Shaping a nanobody against a BrnT family toxin

We started from a nanobody with all three CDR loops resting against its target, a BrnT family toxin from Bradymonadales. All structures and effects on binding were computed, and none was tested by experiment.

The target: MDTGYIWDERKYLMVQEKHGVTFAEVVDVMESEVSMYFEDPQGNPGRDMCVGPTKEGRMLQVIISDEDLPLYRIVTAFPASKEWQDEFKH

The starting nanobody: QVQLQESGGGLVQAGGSLTLSCAVSGLTFRRYAMGWFRQAPGKEREFVAAILPIRGRTYYTDSVKGRFTISRDNAKNTVFLQMNSLKPEDTAVYYCAAARNYRVDLINTEDLYDYWGQGTQVTVSS

In silico complex, binder last:
């Protein structure tokens, strides 16, 4: 079964307007060989956080959900905070 | 209480095959990266293979590529290592390990893994 990503259109447009993050950038992060995976810092059940770079080096935090498997739902995405950028260097 | 229990080890002739299993309890298995490591007598423990929870991506040490296959069954909370074309050099105690938080580029690093099984012996005779 093929794995893919879905993002609610309304939520995507809000994220794009607020942060300038595109779906292609999120896929870059999800497929990067250097990305880190953590439990969602907000403690939401069923969610994980991926932290990593786009192909152009922009660091993102991406929240994903497994509620729609086999498709991974992108819940939200935004530029990584300084604290998470620092975690990446360690 | 988290438990990882390996099984399927044994004595096999060179060129033979074995399947190792690792049954996992006490954690939300589908969210964990799973790895296999091995330790031969007199050597440091080394990475063999890993499988990520997301997209099922797999990683292998060079010496086992094409011969070993890692897989997982999330419904059974079990990770497997199919070992084909076994060589005497594959003789070792094999350990399964689990990581909740990980970096993809460090998946071969022991320190990443929080939980470890007790190991199962694989012996490959000439």
């Amino acid at each position: 079964m093929d794995t893919g990503y879905i993002w609610d259109e309304r939520k995507y447009l809000m994220v794009q307007e607020k942060h300038g993050v595109t779906f292609a950038e999120v896929v870059d992060v999800m497929e990067s060989e250097v990305s880190m995976y953590f439990e969602d810092p907000q403690g939401n059940p069923g969610r994980d956080m991926c932290v990593g770079p786009t192909k152009e080096g922009r660091m993102l935090q991406v929240i994903i959900s497994d509620e729609d498997l086999p498709l991974y739902r992108i819940v939200t995405a935004f530029p990584a905070s300084k604290e998470w950028q620092d975690e990446f260097k360690h | 209480q988290v438990q990882l229990q390996e099984s399927g080890g044994g004595l096999v002739q060179a060129g033979g095959s074995l399947t190792l299993s690792c049954a996992v309890s006490g954690l939300t298995f589908r969210r964990y990266a799973m790895g296999w490591f091995r330790q031969a007598p007199g050597k440091e423990r080394e990475f063999v293979a890993a499988i990520l929870p997301i997209r099922g991506r797999t990683y292998y040490t060079d010496s086992v590529k094409g011969r070993f296959t890692i897989s997982r069954d999330n419904a059974k909370n079990t990770v497997f290592l199919q070992m084909n074309s076994l060589k005497p050099e594959d003789t070792a105690v094999y350990y399964c390990a689990a990581a909740r938080n990980y970096r993809v580029d460090l998946i071969n690093t022991e320190d990443l893994y929080d939980y470890w099984g007790q190991g199962t012996q694989v012996t490959v005779s000439s």

With residues numbered sequentially along each chain, CDR3 residues 100 to 105 ran alongside target residues 33 to 39, pairing backbone to backbone as neighboring strands do. In CDR2, I54 lay against target Y37 and Y72, and R55 formed a salt bridge with target E31. In CDR1, R30 and R31 both paired with target D66. Each trial was built on the best design so far, which we call the reference.

Trial 1. The binder bearing R30Y/L112D was predicted to engage the target more tightly than the starting design. In CDR1, R30 had formed a salt bridge with target D66, while Y30 hydrogen-bonded to that loop residue and also lay against it. Position 112, in CDR3, had no lasting contact before or after. The gain could not be assigned to either substitution, and both entered the reference.

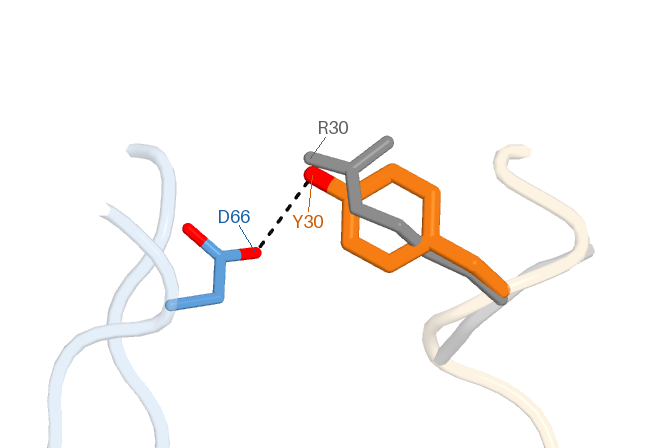
R30Y beside target D66, with the old side chain gray, the new one orange and target residues blue, as in all the close-ups. Throughout, dashed lines are the polar contacts of just the one model drawn; the description keeps to bonds found in a majority of the models.

Trial 2. Per the model, R100K probably lowered affinity. R100, in CDR3, had rested against target E39 and formed a salt bridge with target D48. Lysine kept the first contact but lost the bridge. Positive charge alone was apparently insufficient, perhaps because arginine's longer, forked end reaches the carboxylate more readily. We kept R100.

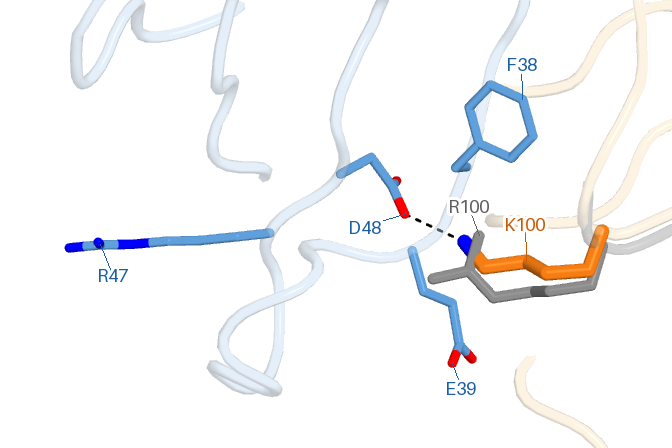
R100K with target F38, E39, R47 and D48.

Trial 3. R55G/G56D/A99V, compared with the reference, was predicted to enhance affinity. In CDR2, R55 had touched target T3 and paired with E31. G55 instead made a backbone hydrogen bond to T3, and D56 grazed target M1. Position 99, in CDR3, stayed off the target. Meanwhile, binder R57 gained a hydrogen bond to the backbone of target E31, and binder Y59 settled against target E33. Removing a bulky side chain may have let CDR2 reseat, though no substitution was isolated. All three were carried forward.

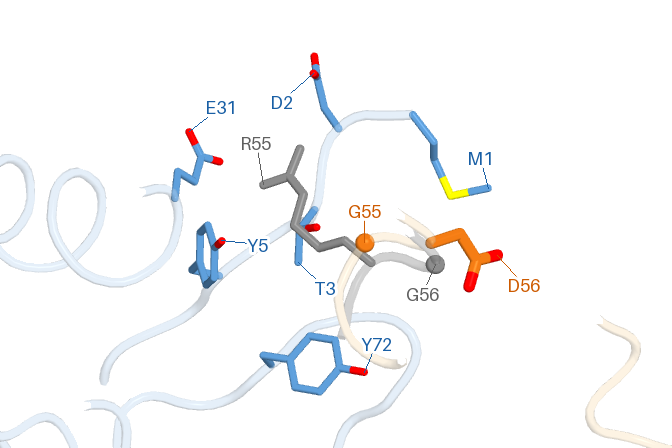
R55G/G56D with target M1, D2, T3, Y5, E31 and Y72.

Trial 4. The binder bearing R100L/R103T was predicted to engage the target far less tightly than the reference. R100 had paired with target D48, while R103, also in CDR3, had lain against target M36 and hydrogen-bonded to the backbone of F88. The variant could not be placed reliably, so its contacts were unknown. Both replacements are shorter and uncharged, plausibly a poor match for this acidic surface. We kept neither.

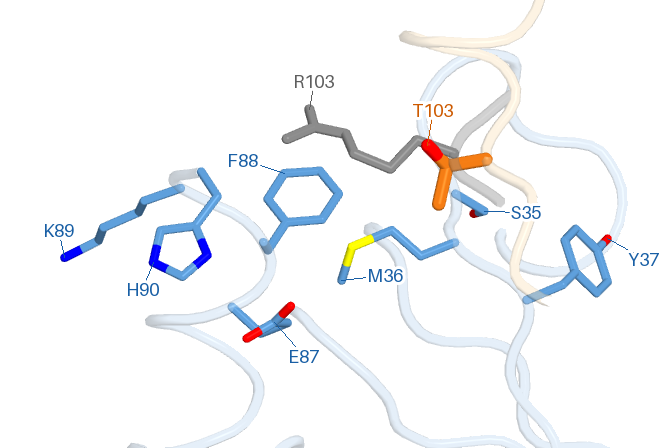
R103T, laid onto the earlier design's pose, with nearby target residues including M36, E87 and F88.

Trial 5. Per the model, Y102V probably cut affinity sharply. Y102, in the middle of the CDR3 contact stretch, had paired its backbone with target Y37 and set its ring against that residue. With valine, no dependable binding arrangement emerged. Since valine can make the same backbone bonds and suits a strand, the missing tyrosine side chain was the likely cause. Y102 stayed.

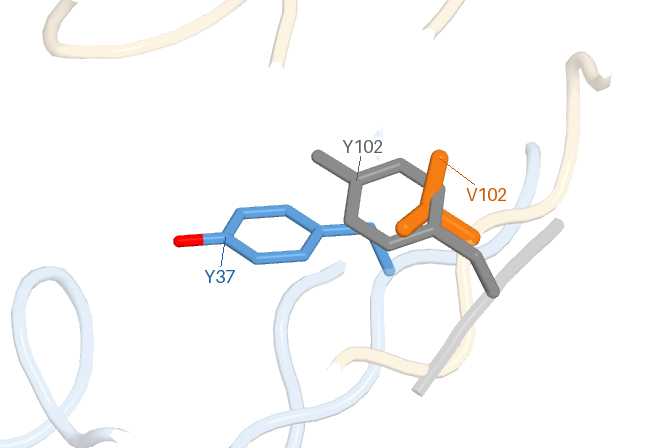
Y102V beside target Y37.

Trial 6. Y30R, compared with the reference, was predicted to leave affinity about the same. Y30 had hydrogen-bonded to target D66 and touched both D66 and L69; arginine restored the original salt bridge. Binder R31 gained a hydrogen bond to the backbone of target G46, while binder R57 lost its bond to target E31. Either residue seemed to serve at position 30, hinting that L112D had mattered in trial 1, although the background had since changed. The reference retained Y30.

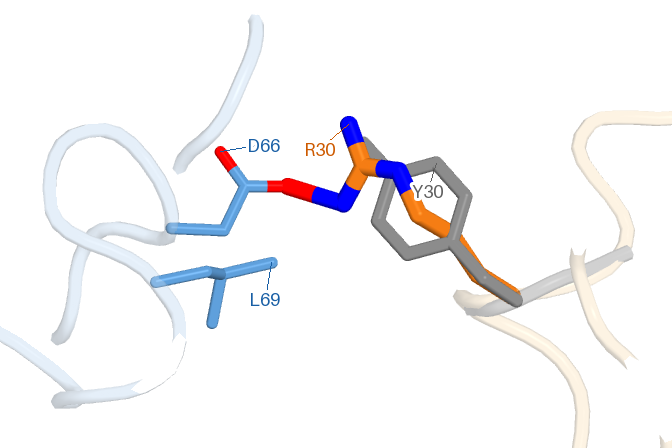
Y30R with target D66 and L69.

Trial 7. The binder bearing D105G was predicted to engage the target more tightly than the reference. Glycine kept this CDR3 position's backbone pairing with target E33 and gave up the contact with V34. Nearby, binder R103 gained a salt bridge and a hydrogen bond with target E87. Removing a negative charge near acidic E33 may have eased repulsion, or glycine's flexibility may have let the loop settle. D105G joined the reference.

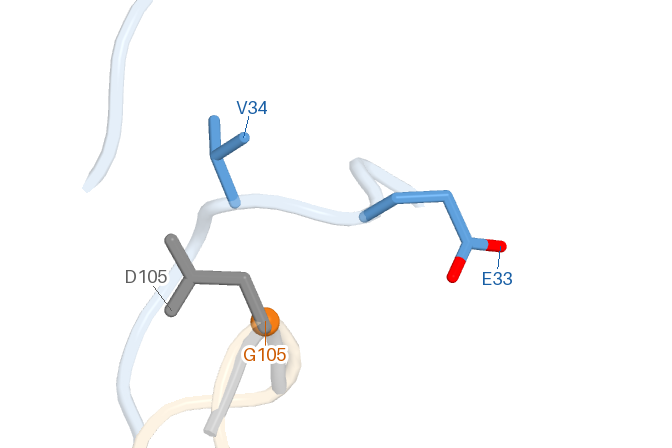
D105G with target E33 and V34.

Trial 8. Per the model, R100Y/R103W/G105N probably lowered affinity a great deal. Many contacts survived: Y100 touched target E39 and hydrogen-bonded to D48, and N105 kept the backbone pairing with target E33. W103 held R103's contacts with target M36, H90 and the E87 backbone, and added F38. The salt bridges to D48 and E87 were gone, however, suggesting that aromatic bulk could not replace charge, though N105 may also have contributed. The reference stood.

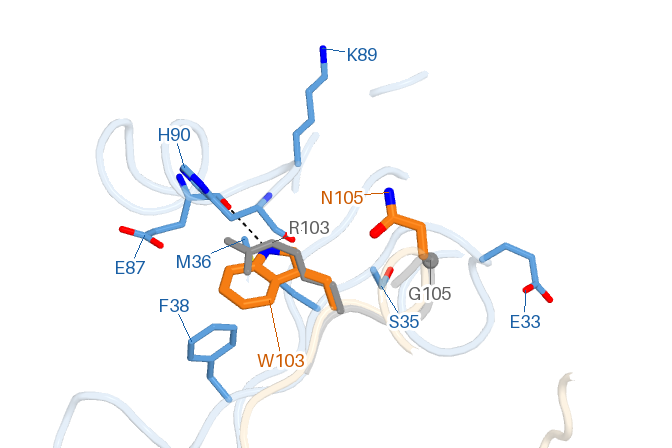
R103W/G105N with target residues including E33, M36, F38, E87 and H90.

Trial 9. R31Q/D56Y, compared with the reference, was predicted to reduce affinity greatly. In CDR1, R31 had lain against target G46, hydrogen-bonded to the R47 backbone and formed salt bridges with D48 and D66. Neutral Q31 only skimmed this patch. Y56 lost D56's faint contact with the target's N-terminus, and binder R57 lost a hydrogen bond to target S32. A new salt bridge from binder R100 to target E39 did not compensate. Losing R31 seemed the likelier cause, but it was not tested alone, and we dropped both substitutions.

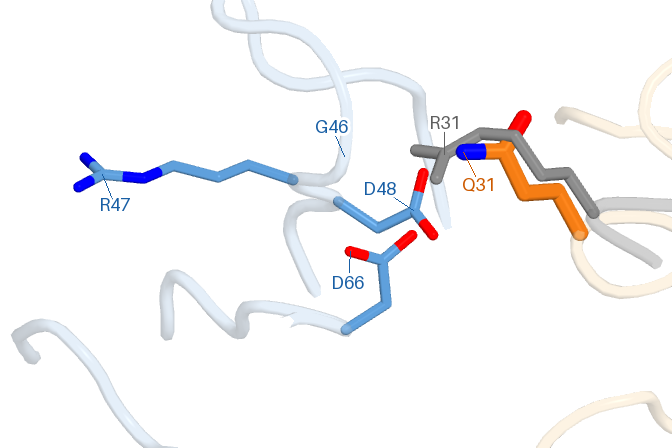
R31Q with target G46, R47, D48 and D66.

Trial 10. The binder bearing R100D was predicted to engage the target much less tightly than the reference. Arginine's contacts with target E39 and D48 gave way to a complex too uncertain to interpret. In the old arrangement, aspartate would have brought a negative charge toward those acidic residues, probably adding repulsion to the loss of the salt bridge. R100 remained.

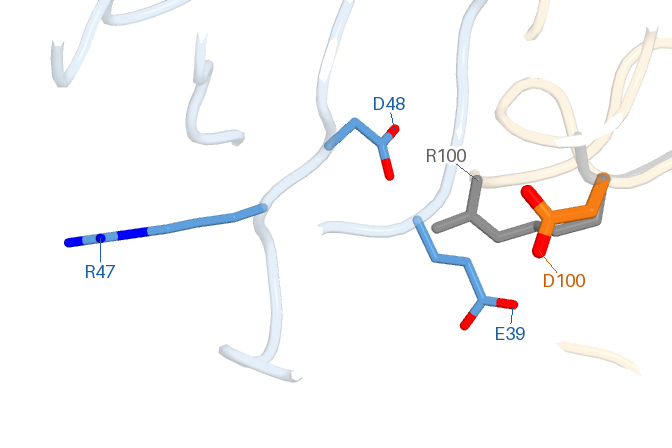
R100D, laid onto the earlier design's pose, with target E39, R47 and D48.

Trial 11. Per the model, Y102N/R103A probably weakened binding severely. The pair removed the ring that had rested on target Y37 and the arginine that had touched target M36 and H90 and paired with E87. No trustworthy placement was found. The smaller side chains presumably left too little to support CDR3 against the target strand, but their effects could not be separated. Neither was adopted.

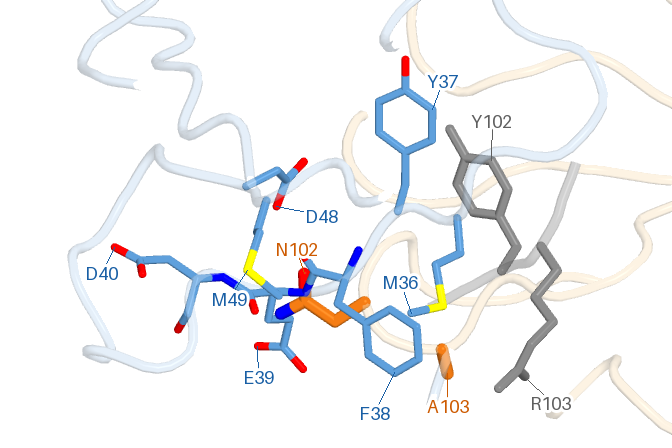
Y102N/R103A, laid onto the earlier design's pose, with target residues including M36, Y37, F38 and E39.

Trial 12. G55Y/D56Y, compared with the reference, was predicted to reduce affinity. G55 had only brushed target T3 and Y72, whereas Y55 lay against T3, Y5 and Y72 and hydrogen-bonded to the G4 backbone. Y56 lost the light contact with the target's N-terminus. Next door, binder R57 lost its hydrogen bond to target S32 and its salt bridge with E33. The added bulk may have won local contacts at its neighbor's expense. We kept G55 and D56.

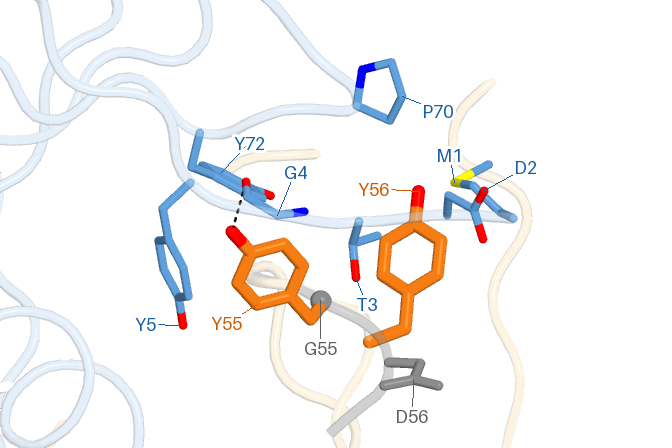
G55Y/D56Y with target residues including M1, T3, G4, Y5 and Y72.

Trial 13. The binder bearing T109L/D112L was predicted to engage the target far less tightly than the reference. Neither CDR3 position made a lasting contact before or after, so the contacts did not explain the result. An effect on loop shape was possible, and would fit the earlier hint about D112, but T109L could also have been responsible. Both were discarded.

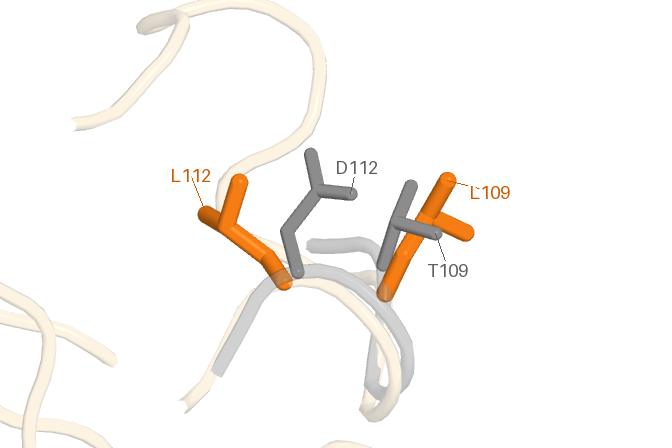
T109L/D112L, with no target residue close enough to be drawn.

Trial 14. Per the model, R100D/N101M/V104Q probably caused a large drop in affinity. Alongside R100, binder N101 had touched target F38 and hydrogen-bonded to the E39 backbone. Binder V104 had lain against target E33 and Y37 while pairing its backbone with S35. The variant's position on the target was unresolved. Because R100D alone had caused a large predicted loss, we learned little about the other substitutions, and the reference was unchanged.

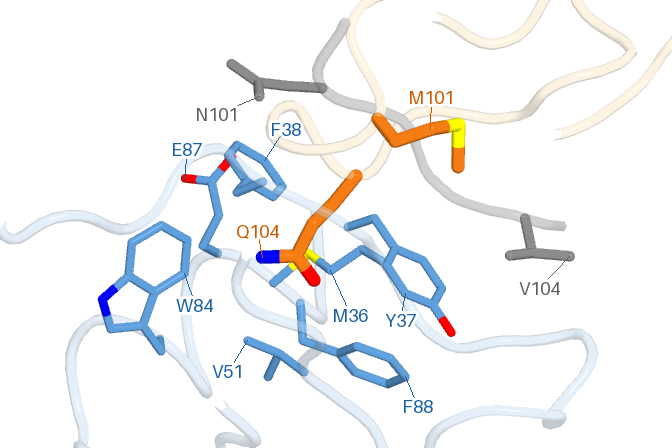
N101M/V104Q, laid onto the earlier design's pose, with target residues including M36, Y37 and F38.

Trial 15. I54V/Y102N, compared with the reference, was predicted to reduce affinity steeply. Binder I54 and Y102 had both rested on target Y37, with I54 also touching Y72. Shrinking both probably stripped nonpolar cover from Y37, although no reliable complex was available to show it. The cost of I54V alone remained unknown, and neither substitution was kept.

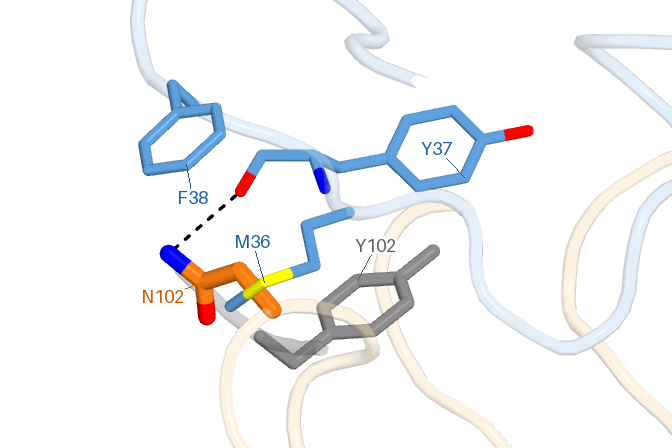
Y102N with target M36, Y37 and F38.

Trial 16. The binder bearing R100N was predicted to engage the target much less tightly than the reference. The model could not settle on a placement. Asparagine can donate hydrogen bonds, but lacks the charge and reach that R100 had brought to target D48 and E39. Together with the lysine result, this suggested that the position needed arginine's shape as well as its charge. We retained R100.

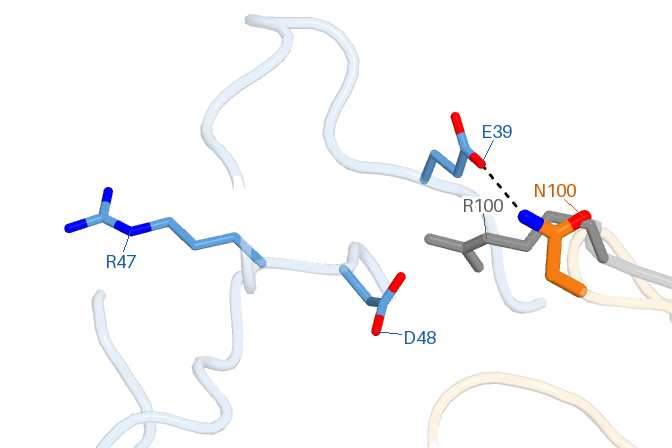
R100N with target E39, R47 and D48.

Trial 17. Per the model, Y102L probably lowered affinity by a wide margin. Where Y102 had paired with and rested on target Y37, leucine yielded no convincing bound arrangement. A nonpolar side chain larger than valine was thus still insufficient, pointing to a need for tyrosine's flat ring or possibly its hydroxyl. Y102 was kept.

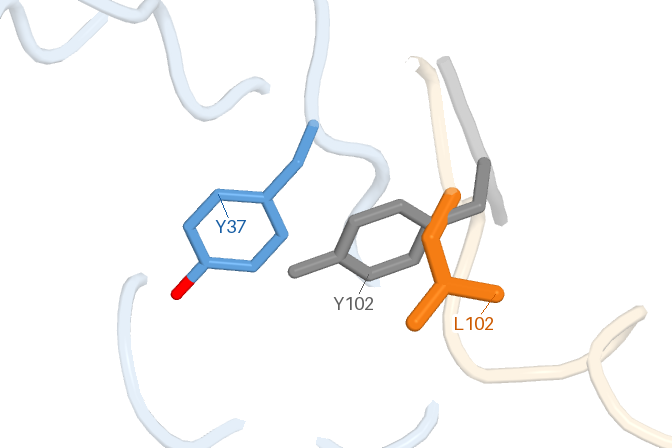
Y102L, laid onto the earlier design's pose, beside target Y37.

The best design overall came from trial 7 and carried R30Y/R55G/G56D/A99V/D105G/L112D. It was predicted to bind far better than the starting nanobody, and its interface was modelled with confidence.

Its sequence: QVQLQESGGGLVQAGGSLTLSCAVSGLTFYRYAMGWFRQAPGKEREFVAAILPIGDRTYYTDSVKGRFTISRDNAKNTVFLQMNSLKPEDTAVYYCAAVRNYRVGLINTEDDYDYWGQGTQVTVSS

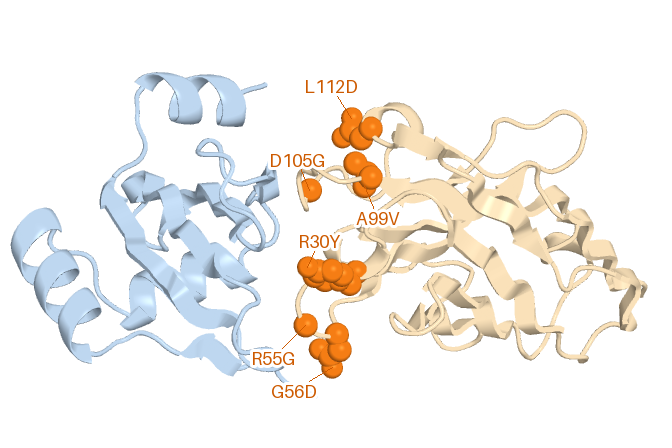
The final complex, with the target pale blue, the binder pale orange and side chains that differ from the start as orange spheres.

So what did this target want? The predictions favored a CDR3 paired along target residues 33 to 39, with arginine at binder position 100 facing target D48 and tyrosine at 102 against target Y37. Single substitutions supported both directly. Less directly, they favored arginines at 31, for target D48 and D66, and at 103, for target E87. Nonpolar I54 and V104 covered target Y37, N101 bonded to the target backbone, and R57 and Y59 addressed target E33, though none was tested alone.

The predictions also favored glycine over aspartate at binder position 105 and, more tentatively, glycine at 55 and aspartates at 56 and 112. Position 30 accepted tyrosine or arginine. They argued against replacing the arginines at 31, 100 and 103, putting an aliphatic side chain at 102, crowding 55 and 56 with aromatics, or placing leucines at both 109 and 112.